Changing a helical minibinder against a four helix bundle protein

The starting design is an 89-residue minibinder whose three helices lie against a four helix bundle protein from the Bacteroidota/Chlorobiota group. The structures and binding effects described here are plausible, but all are computed rather than measured.

Target, possibly one domain of the protein: MGRTVPTFTNIIDSEIVSWSKYRQGLRKEDQELFDEVFRSARRQLAANFYAMRTIPFESIMMSIIVEQGRVMRELKQRLARLEEKVYRV

Starting binder: HHHDDDDDFDDFFFFLQQRGDDGLFDALLFLSRQLREAFRALRDLERAVQNAVGDGERREYRRQVDYLRAQYERLKARFFFLYRIFKSQ

Structure prediction before any mutation:
Amino acid sequence: MGRTVPTFTNIIDSEIVSWSKYRQGLRKEDQELFDEVFRSARRQLAANFYAMRTIPFESIMMSIIVEQGRVMRELKQRLARLEEKVYRV
Amino acid sequence: HHHDDDDDFDDFFFFLQQRGDDGLFDALLFLSRQLREAFRALRDLERAVQNAVGDGERREYRRQVDYLRAQYERLKARFFFLYRIFKSQ
Repeated sequence: MGRTVPTFTNIIDSEIVSWSKYRQGLRKEDQELFDEVFRSARRQLAANFYAMRTIPFESIMMSIIVEQGRVMRELKQRLARLEEKVYRV
Repeated sequence: HHHDDDDDFDDFFFFLQQRGDDGLFDALLFLSRQLREAFRALRDLERAVQNAVGDGERREYRRQVDYLRAQYERLKARFFFLYRIFKSQ
């Protein structure tokens, strides 16, 4: 019975199961969006695991939000470049 | 001082990490503001392409603006999906 303390691997597995249950309740198109968004977070989960850090819900969500911010920055840069061309002509 | 969007995003993210409180909500608020700014830029570009450029140039720039509009719509869908996940906590 002395082996009931959660390990890092057990914490990761529990979090993955929690996300899977949430995913099952989504409509098909929302499941596809979930899979796309969650794919970027899997790299962060692996990094946290190798660093022997706790992987709370907040850390996973922040990783996803940071990636969305990077893509948003790229979109805004493309918008600015196109704006320059349009007003130049 | 003029801050570009990269400075604003980096400053906001750094501010959230320093506080160590509910940074997920504040990060989502930051993403929502970025989406609003992109929406306004797209709207203004769509108007500018229609009103300011010649007919041949209008078709080409319209094509580029429509591409960026589609990217914006995808990022918007991702944001609202992330927000629903966050609220489901």

Binder helices 2 and 3 follow a long target helix. Leu24, Leu28 and Leu31 cover the stretch around target Met61 and Ile65, while Leu42, Leu45 and Leu68 meet the stretch around target Leu79 and Leu82. Near the end of helix 3, Ile85 sits among target Trp19, Tyr22, Phe57 and Met61. Helix 1 adds phenylalanine contacts and salt bridges to target Arg73 and Lys76. Residues belong to the binder unless marked as the target's, and each variant is built on and compared with the working design, meaning the best so far.

The first variant combines Leu24Ile, Leu45Ile and Gln64Asn, and predicted binding is reduced. In helix 2, Ile24 keeps target Glu58, Met61 and Met62 and adds target Ile65, whereas Ile45 keeps target Leu82 and Glu83 but loses target Val86. Asn64 in helix 3 still meets target Leu82. The lost contact may matter, as may the lower helix preference of all three new residues, but their effects cannot be separated.

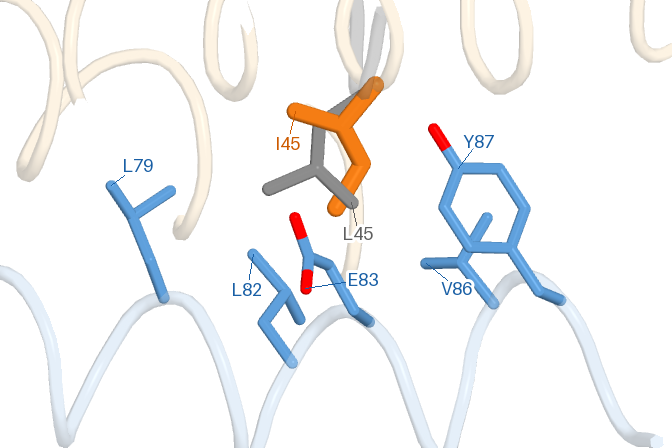
Leu45Ile near target Leu82, Glu83 and Val86, with the old side chain gray, the new one orange and target residues blue. The close-ups each come from a single predicted structure, whose polar contacts are dashed; only those that persist from model to model count as bonds in the text.

Glu57Arg, in helix 3, leaves predicted binding about the same. The glutamate only grazes target Val89, and the arginine finds no lasting partner. This position probably lies too far out for a charge reversal to matter.

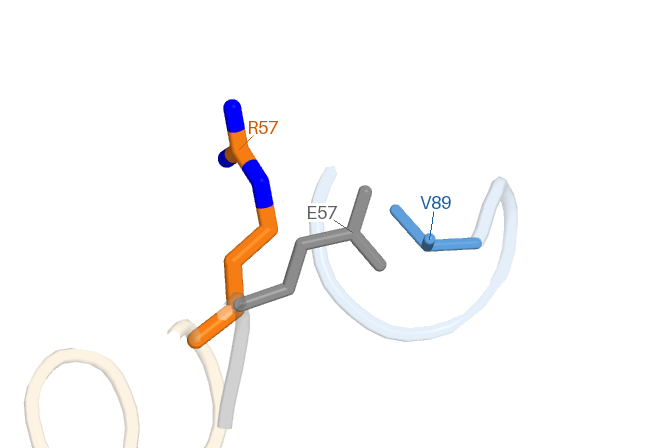
Glu57Arg beside target Val89.

With Phe13Tyr, Ala48Val and Leu68Val together, predicted affinity is essentially unchanged. Tyr13 in helix 1 loses target Val66, and the shorter Val68 gives up target Arg78 while keeping target Leu75, Leu79 and Leu82. In return, Val48 adds target Val86, Leu45 reaches target Tyr87, and Tyr67 picks up target Arg78. The gains and losses may simply cancel.

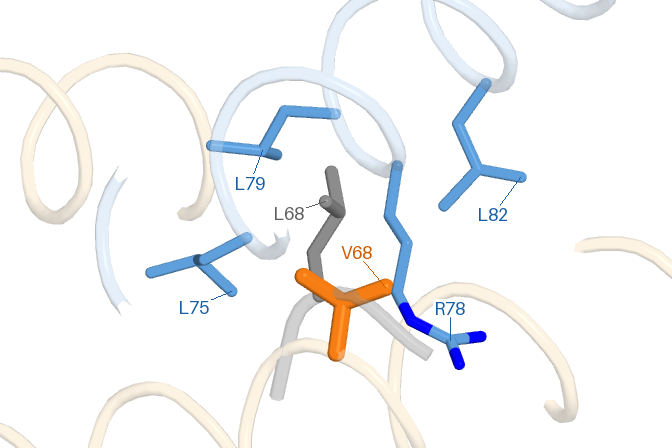
Leu68Val among target Leu75, Arg78, Leu79 and Leu82.

The Ile85Met variant scores level with the working design. Methionine retains target Trp19 and Phe57 but trades target Tyr22 and Met61 for target Phe38, and the salt bridge from Arg78 to target Glu36 disappears. A flexible hydrophobic chain seems able to find another fit in this aromatic pocket, without any advantage.

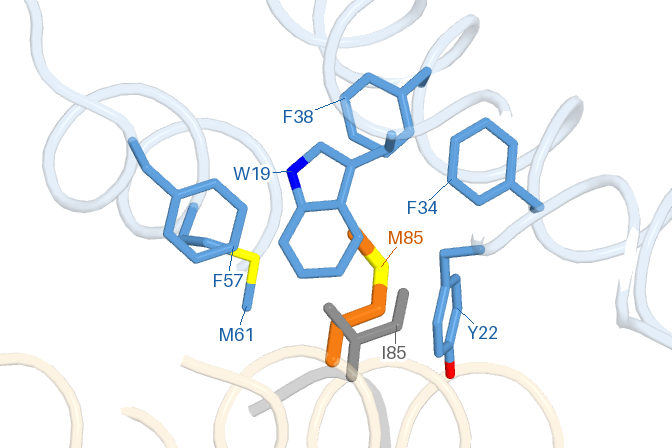
Ile85Met with target Trp19, Tyr22, Phe38, Phe57 and Met61.

Ala38Met, in helix 2, makes no real difference to predicted binding. Alanine hardly reaches target Leu75 and Leu79, while methionine lies against both and against target Met72 and Lys76. Leu31 and Gln71 gain contacts too, but Gln34 stops packing against target Met72 and Lys76, and Leu68 loses target Leu75. The longer chain may largely be taking over surface its neighbours already covered.

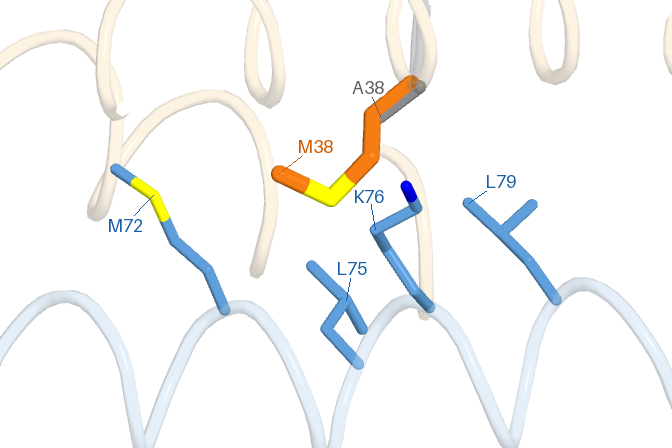
Ala38Met facing target Met72, Leu75, Lys76 and Leu79.

Combining Leu24Gln, Leu45Trp and Phe81Ile is predicted to weaken binding greatly. The binder can no longer be placed reliably, so there are no new contacts to interpret. Previously, Leu24 lay against target Met61 and Met62, Leu45 against target Leu82 and Val86, and Phe81 against target Leu33 and Phe34. Adding polarity, bulk and branching at these separate hydrophobic patches may be too much at once, though no single change can be blamed.

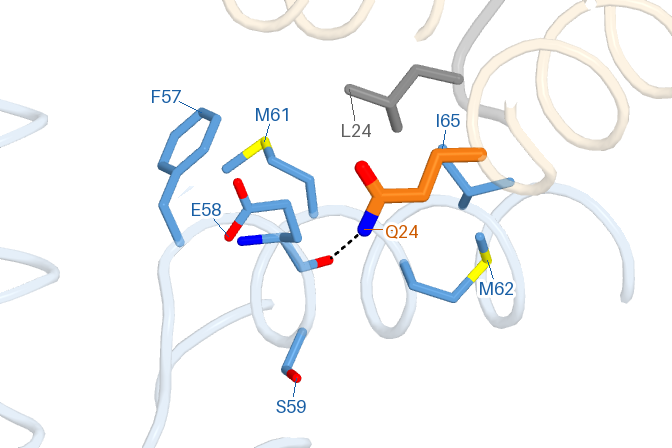
Leu24Gln with target Glu58, Met61, Met62 and Ile65.

Gln34Pro, Leu68Ile and Leu82His together give a far poorer predicted binder. Gln34 rested on target Met72 and hydrogen bonded to target Lys76, and proline only brushes them. Ile68 loses target Leu75, while His82 keeps target Val37 and Ile64 but loses target Gln68. Proline is a natural suspect because it cannot donate the backbone hydrogen bond that helix 2 needs, although a polar histidine against hydrophobic side chains could also be costly.

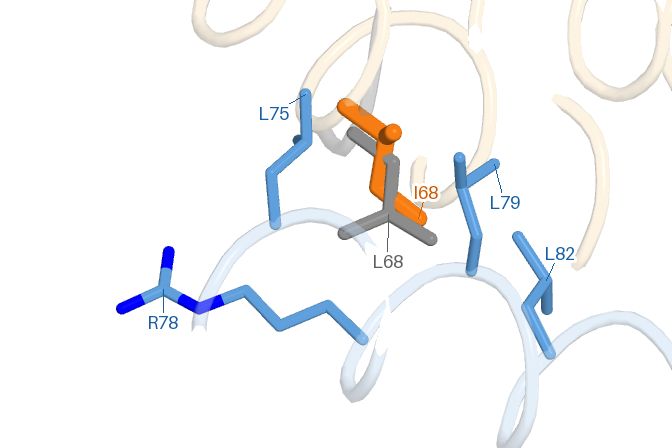
Leu68Ile among target Leu75, Arg78, Leu79 and Leu82.

After Phe81Leu in helix 3, predicted binding is about where it was. Leucine holds target Leu33 and Phe34 but lets go of target Leu26 and Asp30. Meanwhile Ser88 gains target Tyr22, and Arg78 loses its salt bridge to target Glu36. A smaller hydrophobic residue appears sufficient here.

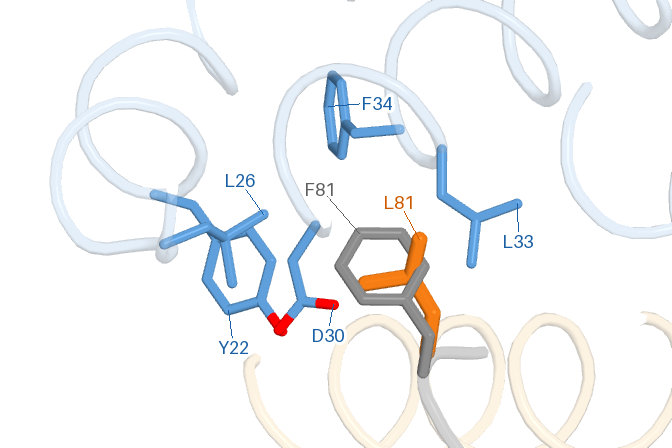
Phe81Leu near target Leu26, Asp30, Leu33 and Phe34.

Gln89Ile, at the binder's C-terminus, has no clear effect on predicted affinity. Either side chain rests on target Phe57, and elsewhere Phe86 gains target Met61 as Phe81 loses target Leu26. Extra hydrophobicity at this loop position seems to add little, and the starting sequence remains the working design.

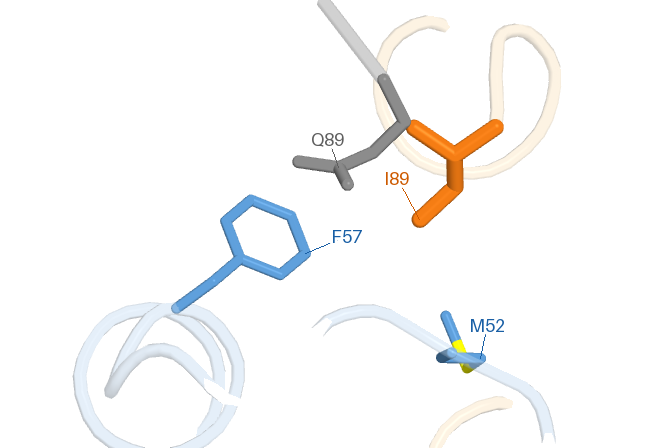
Gln89Ile with target Met52 and Phe57.

Ala41Arg, in helix 2, is predicted to strengthen binding. Where alanine scarcely reached target Leu79, arginine lies against it and forms a salt bridge with target Glu83. Arginine suits such a boundary because its hydrocarbon stem can cover a leucine while its charged tip reaches a carboxylate. These gains apparently outweigh the nearby positive charge of target Lys76. The change is carried forward into the working design.

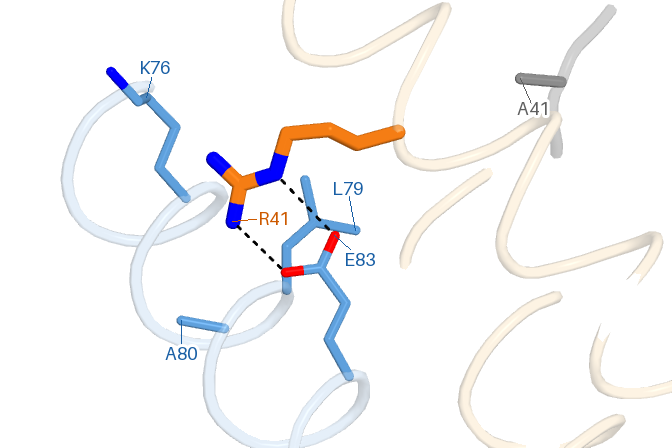
Ala41Arg beside target Lys76, Leu79 and Glu83.

Phe81Leu, now with Arg41 present, leaves predicted binding effectively unchanged. In the model of this working design Phe81 has no consistent target contact, whereas leucine meets target Tyr22, Leu33 and Phe34. The added contacts bring no clear benefit, which again suggests that either residue will serve.

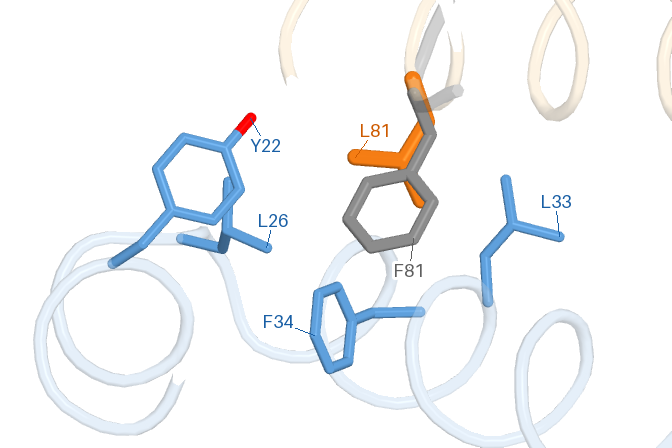
Phe81Leu near target Tyr22, Leu33 and Phe34.

A variant carrying Tyr61Arg, Ile85Val and Gln89Tyr scores about the same as the working design. Arg61 preserves the tyrosine's contacts with target Lys85 and Val86. Ile85 touches only target Phe57 in the current model, and valine adds target Trp19 and Tyr22. Tyr89 keeps target Phe57, reaches target Trp19 and hydrogen bonds to target Glu58. Helix 1 also gains contacts, while Ala27 loses target Met62. The richer interface does not explain the flat result.

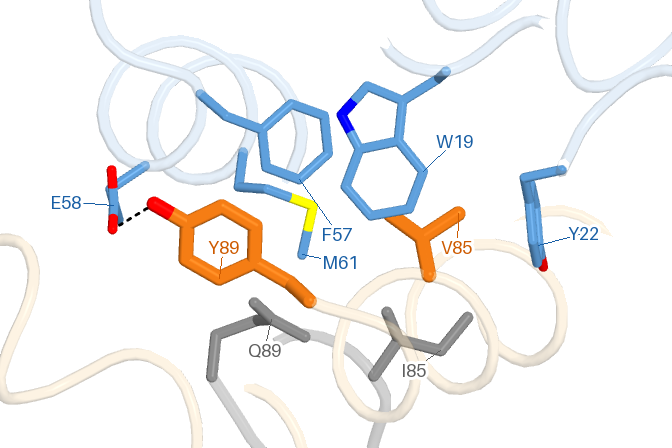
Ile85Val and Gln89Tyr with target Trp19, Tyr22, Phe57 and Glu58.

With Phe30Leu, Gln34Phe and Arg41Met, all in helix 2, predicted affinity is lower. Position 30 has no stable target contact either way. Phe34 still covers target Met72 but cannot make glutamine's hydrogen bond to target Lys76. Met41 lies against target Lys76, Leu79 and Ala80, but the salt bridge to target Glu83 is gone. Hydrophobic contact seems a poor substitute for these polar interactions, though the cost of each loss is unknown.

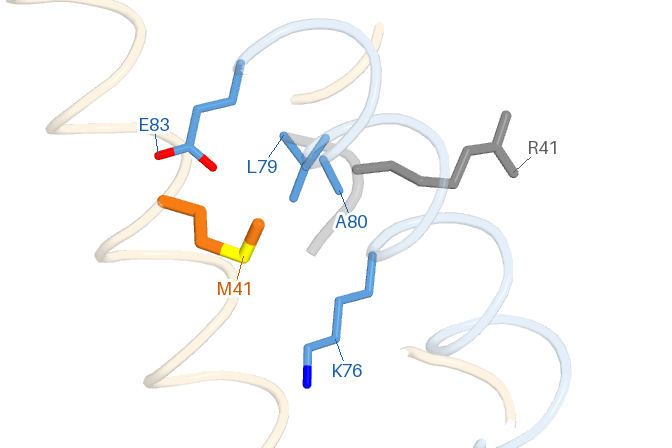
Arg41Met beside target Lys76, Leu79, Ala80 and Glu83.

Ala38Val alone leaves predicted affinity roughly unchanged. Valine turns alanine's faint contact with target Leu75 into a firm one, but the binder shifts on the target. Ala27 loses target Met62, binder Leu75 loses target Leu75, and Arg78 loses target Gln68, which may offset the local gain.

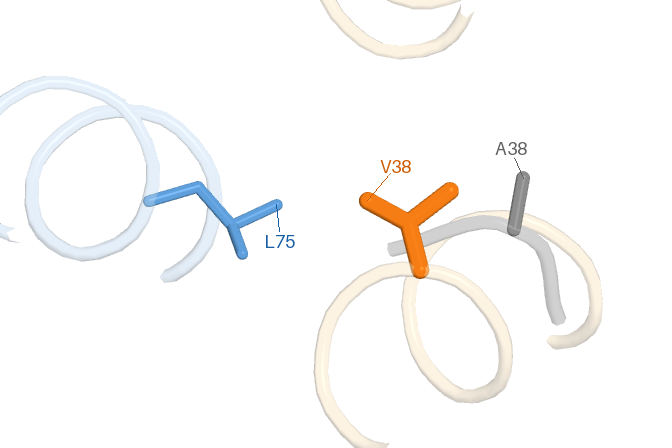
Ala38Val next to target Leu75.

Ala38Met, this time alongside Arg41, is neither a better nor a poorer predicted binder. Methionine spans target Met72, Leu75 and Lys76, where alanine made glancing contact at most. Farther away, Phe81 gains target Val37 and Gln89 gains target Trp19. Filling the space at position 38 does not seem to be enough by itself.

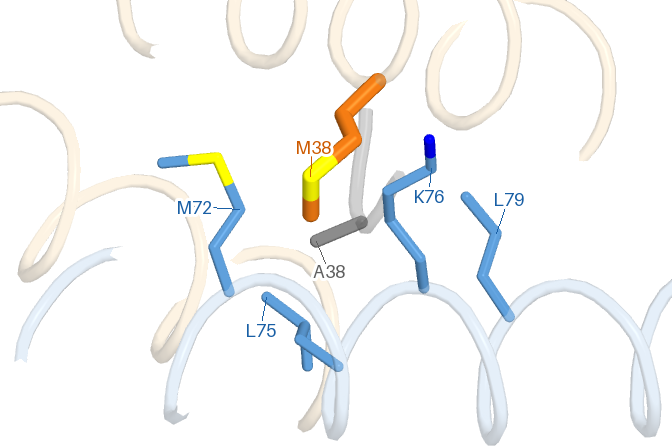
Ala38Met facing target Met72, Leu75, Lys76 and Leu79.

When Ala38Val, Phe86Val and Gln89His are made together, predicted binding is improved. Val38 now sits against target Lys76 and Leu79. In helix 3, Val86 settles onto target Met61, which the larger phenylalanine only skimmed, and His89 keeps the contact with target Phe57. Helix 1 engages as well, with Phe9 meeting target Gly69 and Arg73 and Phe13 meeting target Val66. Since Ala38Val alone was neutral, the gain probably needs one or both C-terminal changes, perhaps because they let the helices seat better. All three enter the working design.

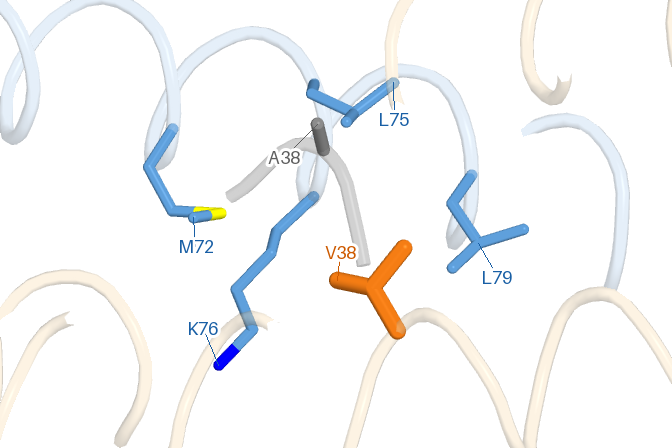
Ala38Val among target Met72, Leu75, Lys76 and Leu79.

On this background, Ile85Met scores below the working design. Isoleucine was nestled among target Trp19, Tyr22, Phe38, Phe57 and Met61, and methionine holds none of them steadily. The binder moves, and Phe9 and Phe13 lose the contacts they had just gained. The same change was neutral in the starting design, so the pocket may now fit isoleucine more closely and leave less room for a longer chain.

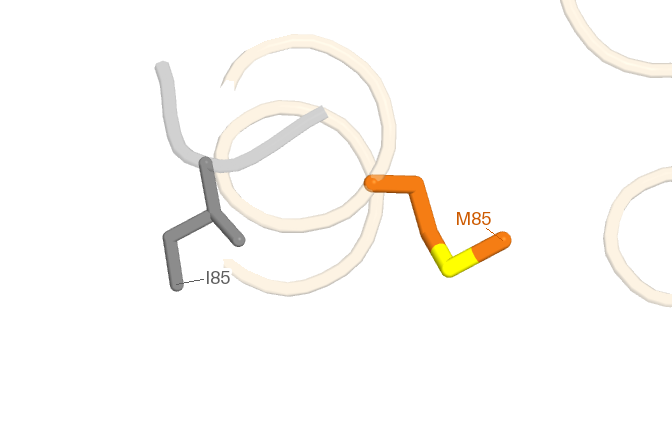
Ile85Met, with no target residue near enough to be drawn.

Leu24Gln on its own lowers predicted affinity. Leucine covered target Glu58, Met61 and Met62, whereas glutamine merely brushes target Phe57 and Met61. Here too the binder shifts and sheds those Phe9 and Phe13 contacts. A polar amide is probably a poor match for the methionine surface, and it may have contributed to the large drop in the earlier variant containing it.

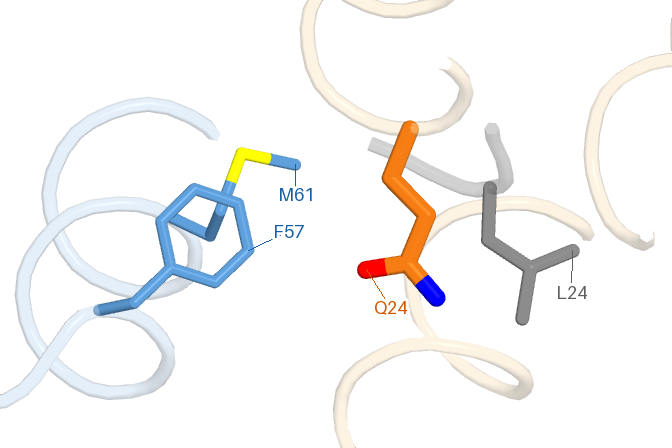
Leu24Gln near target Phe57 and Met61.

The best design overall carries Ala38Val, Ala41Arg, Phe86Val and Gln89His, and it is a far better predicted binder than the start, with a confidently modelled interface.

Final binder: HHHDDDDDFDDFFFFLQQRGDDGLFDALLFLSRQLREVFRRLRDLERAVQNAVGDGERREYRRQVDYLRAQYERLKARFFFLYRIVKSH

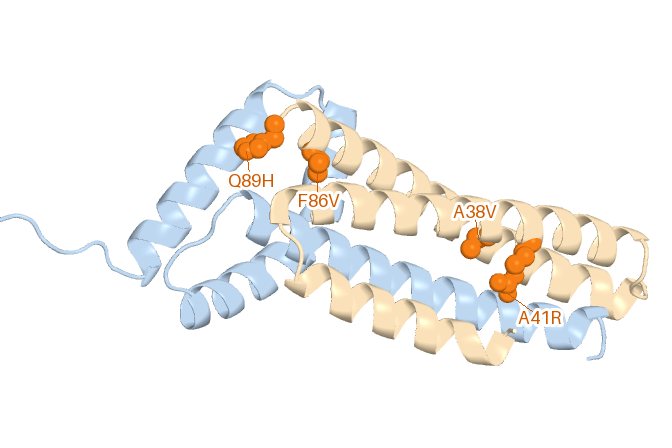
The whole final complex, with the target pale blue, the binder pale orange and the side chains that differ from the start as orange spheres.

The predictions favor a continuous hydrophobic face along the target's long helix. It includes Leu24 on target Met61 and Met62, Leu45 and Leu68 around target Leu82, and a compact, branched Ile85 in the aromatic pocket lined by target Trp19, Tyr22 and Phe57. Beside that face they favor matched polar partners, most clearly Arg41, which covers target Leu79 and pairs with target Glu83, and less certainly Gln34, which hydrogen bonds to target Lys76. Val38, Val86 and His89 are favored as a set. Position 57 tolerates a charge reversal, and position 81 accepts leucine or phenylalanine.

The predictions argue against glutamine at 24 and against methionine at 85 once that pocket is closely fitted. On evidence from combined changes only, they also discourage proline within helix 2, exchanging the polar contacts at 34 and 41 for hydrophobic ones, and reshaping several interface leucines at once.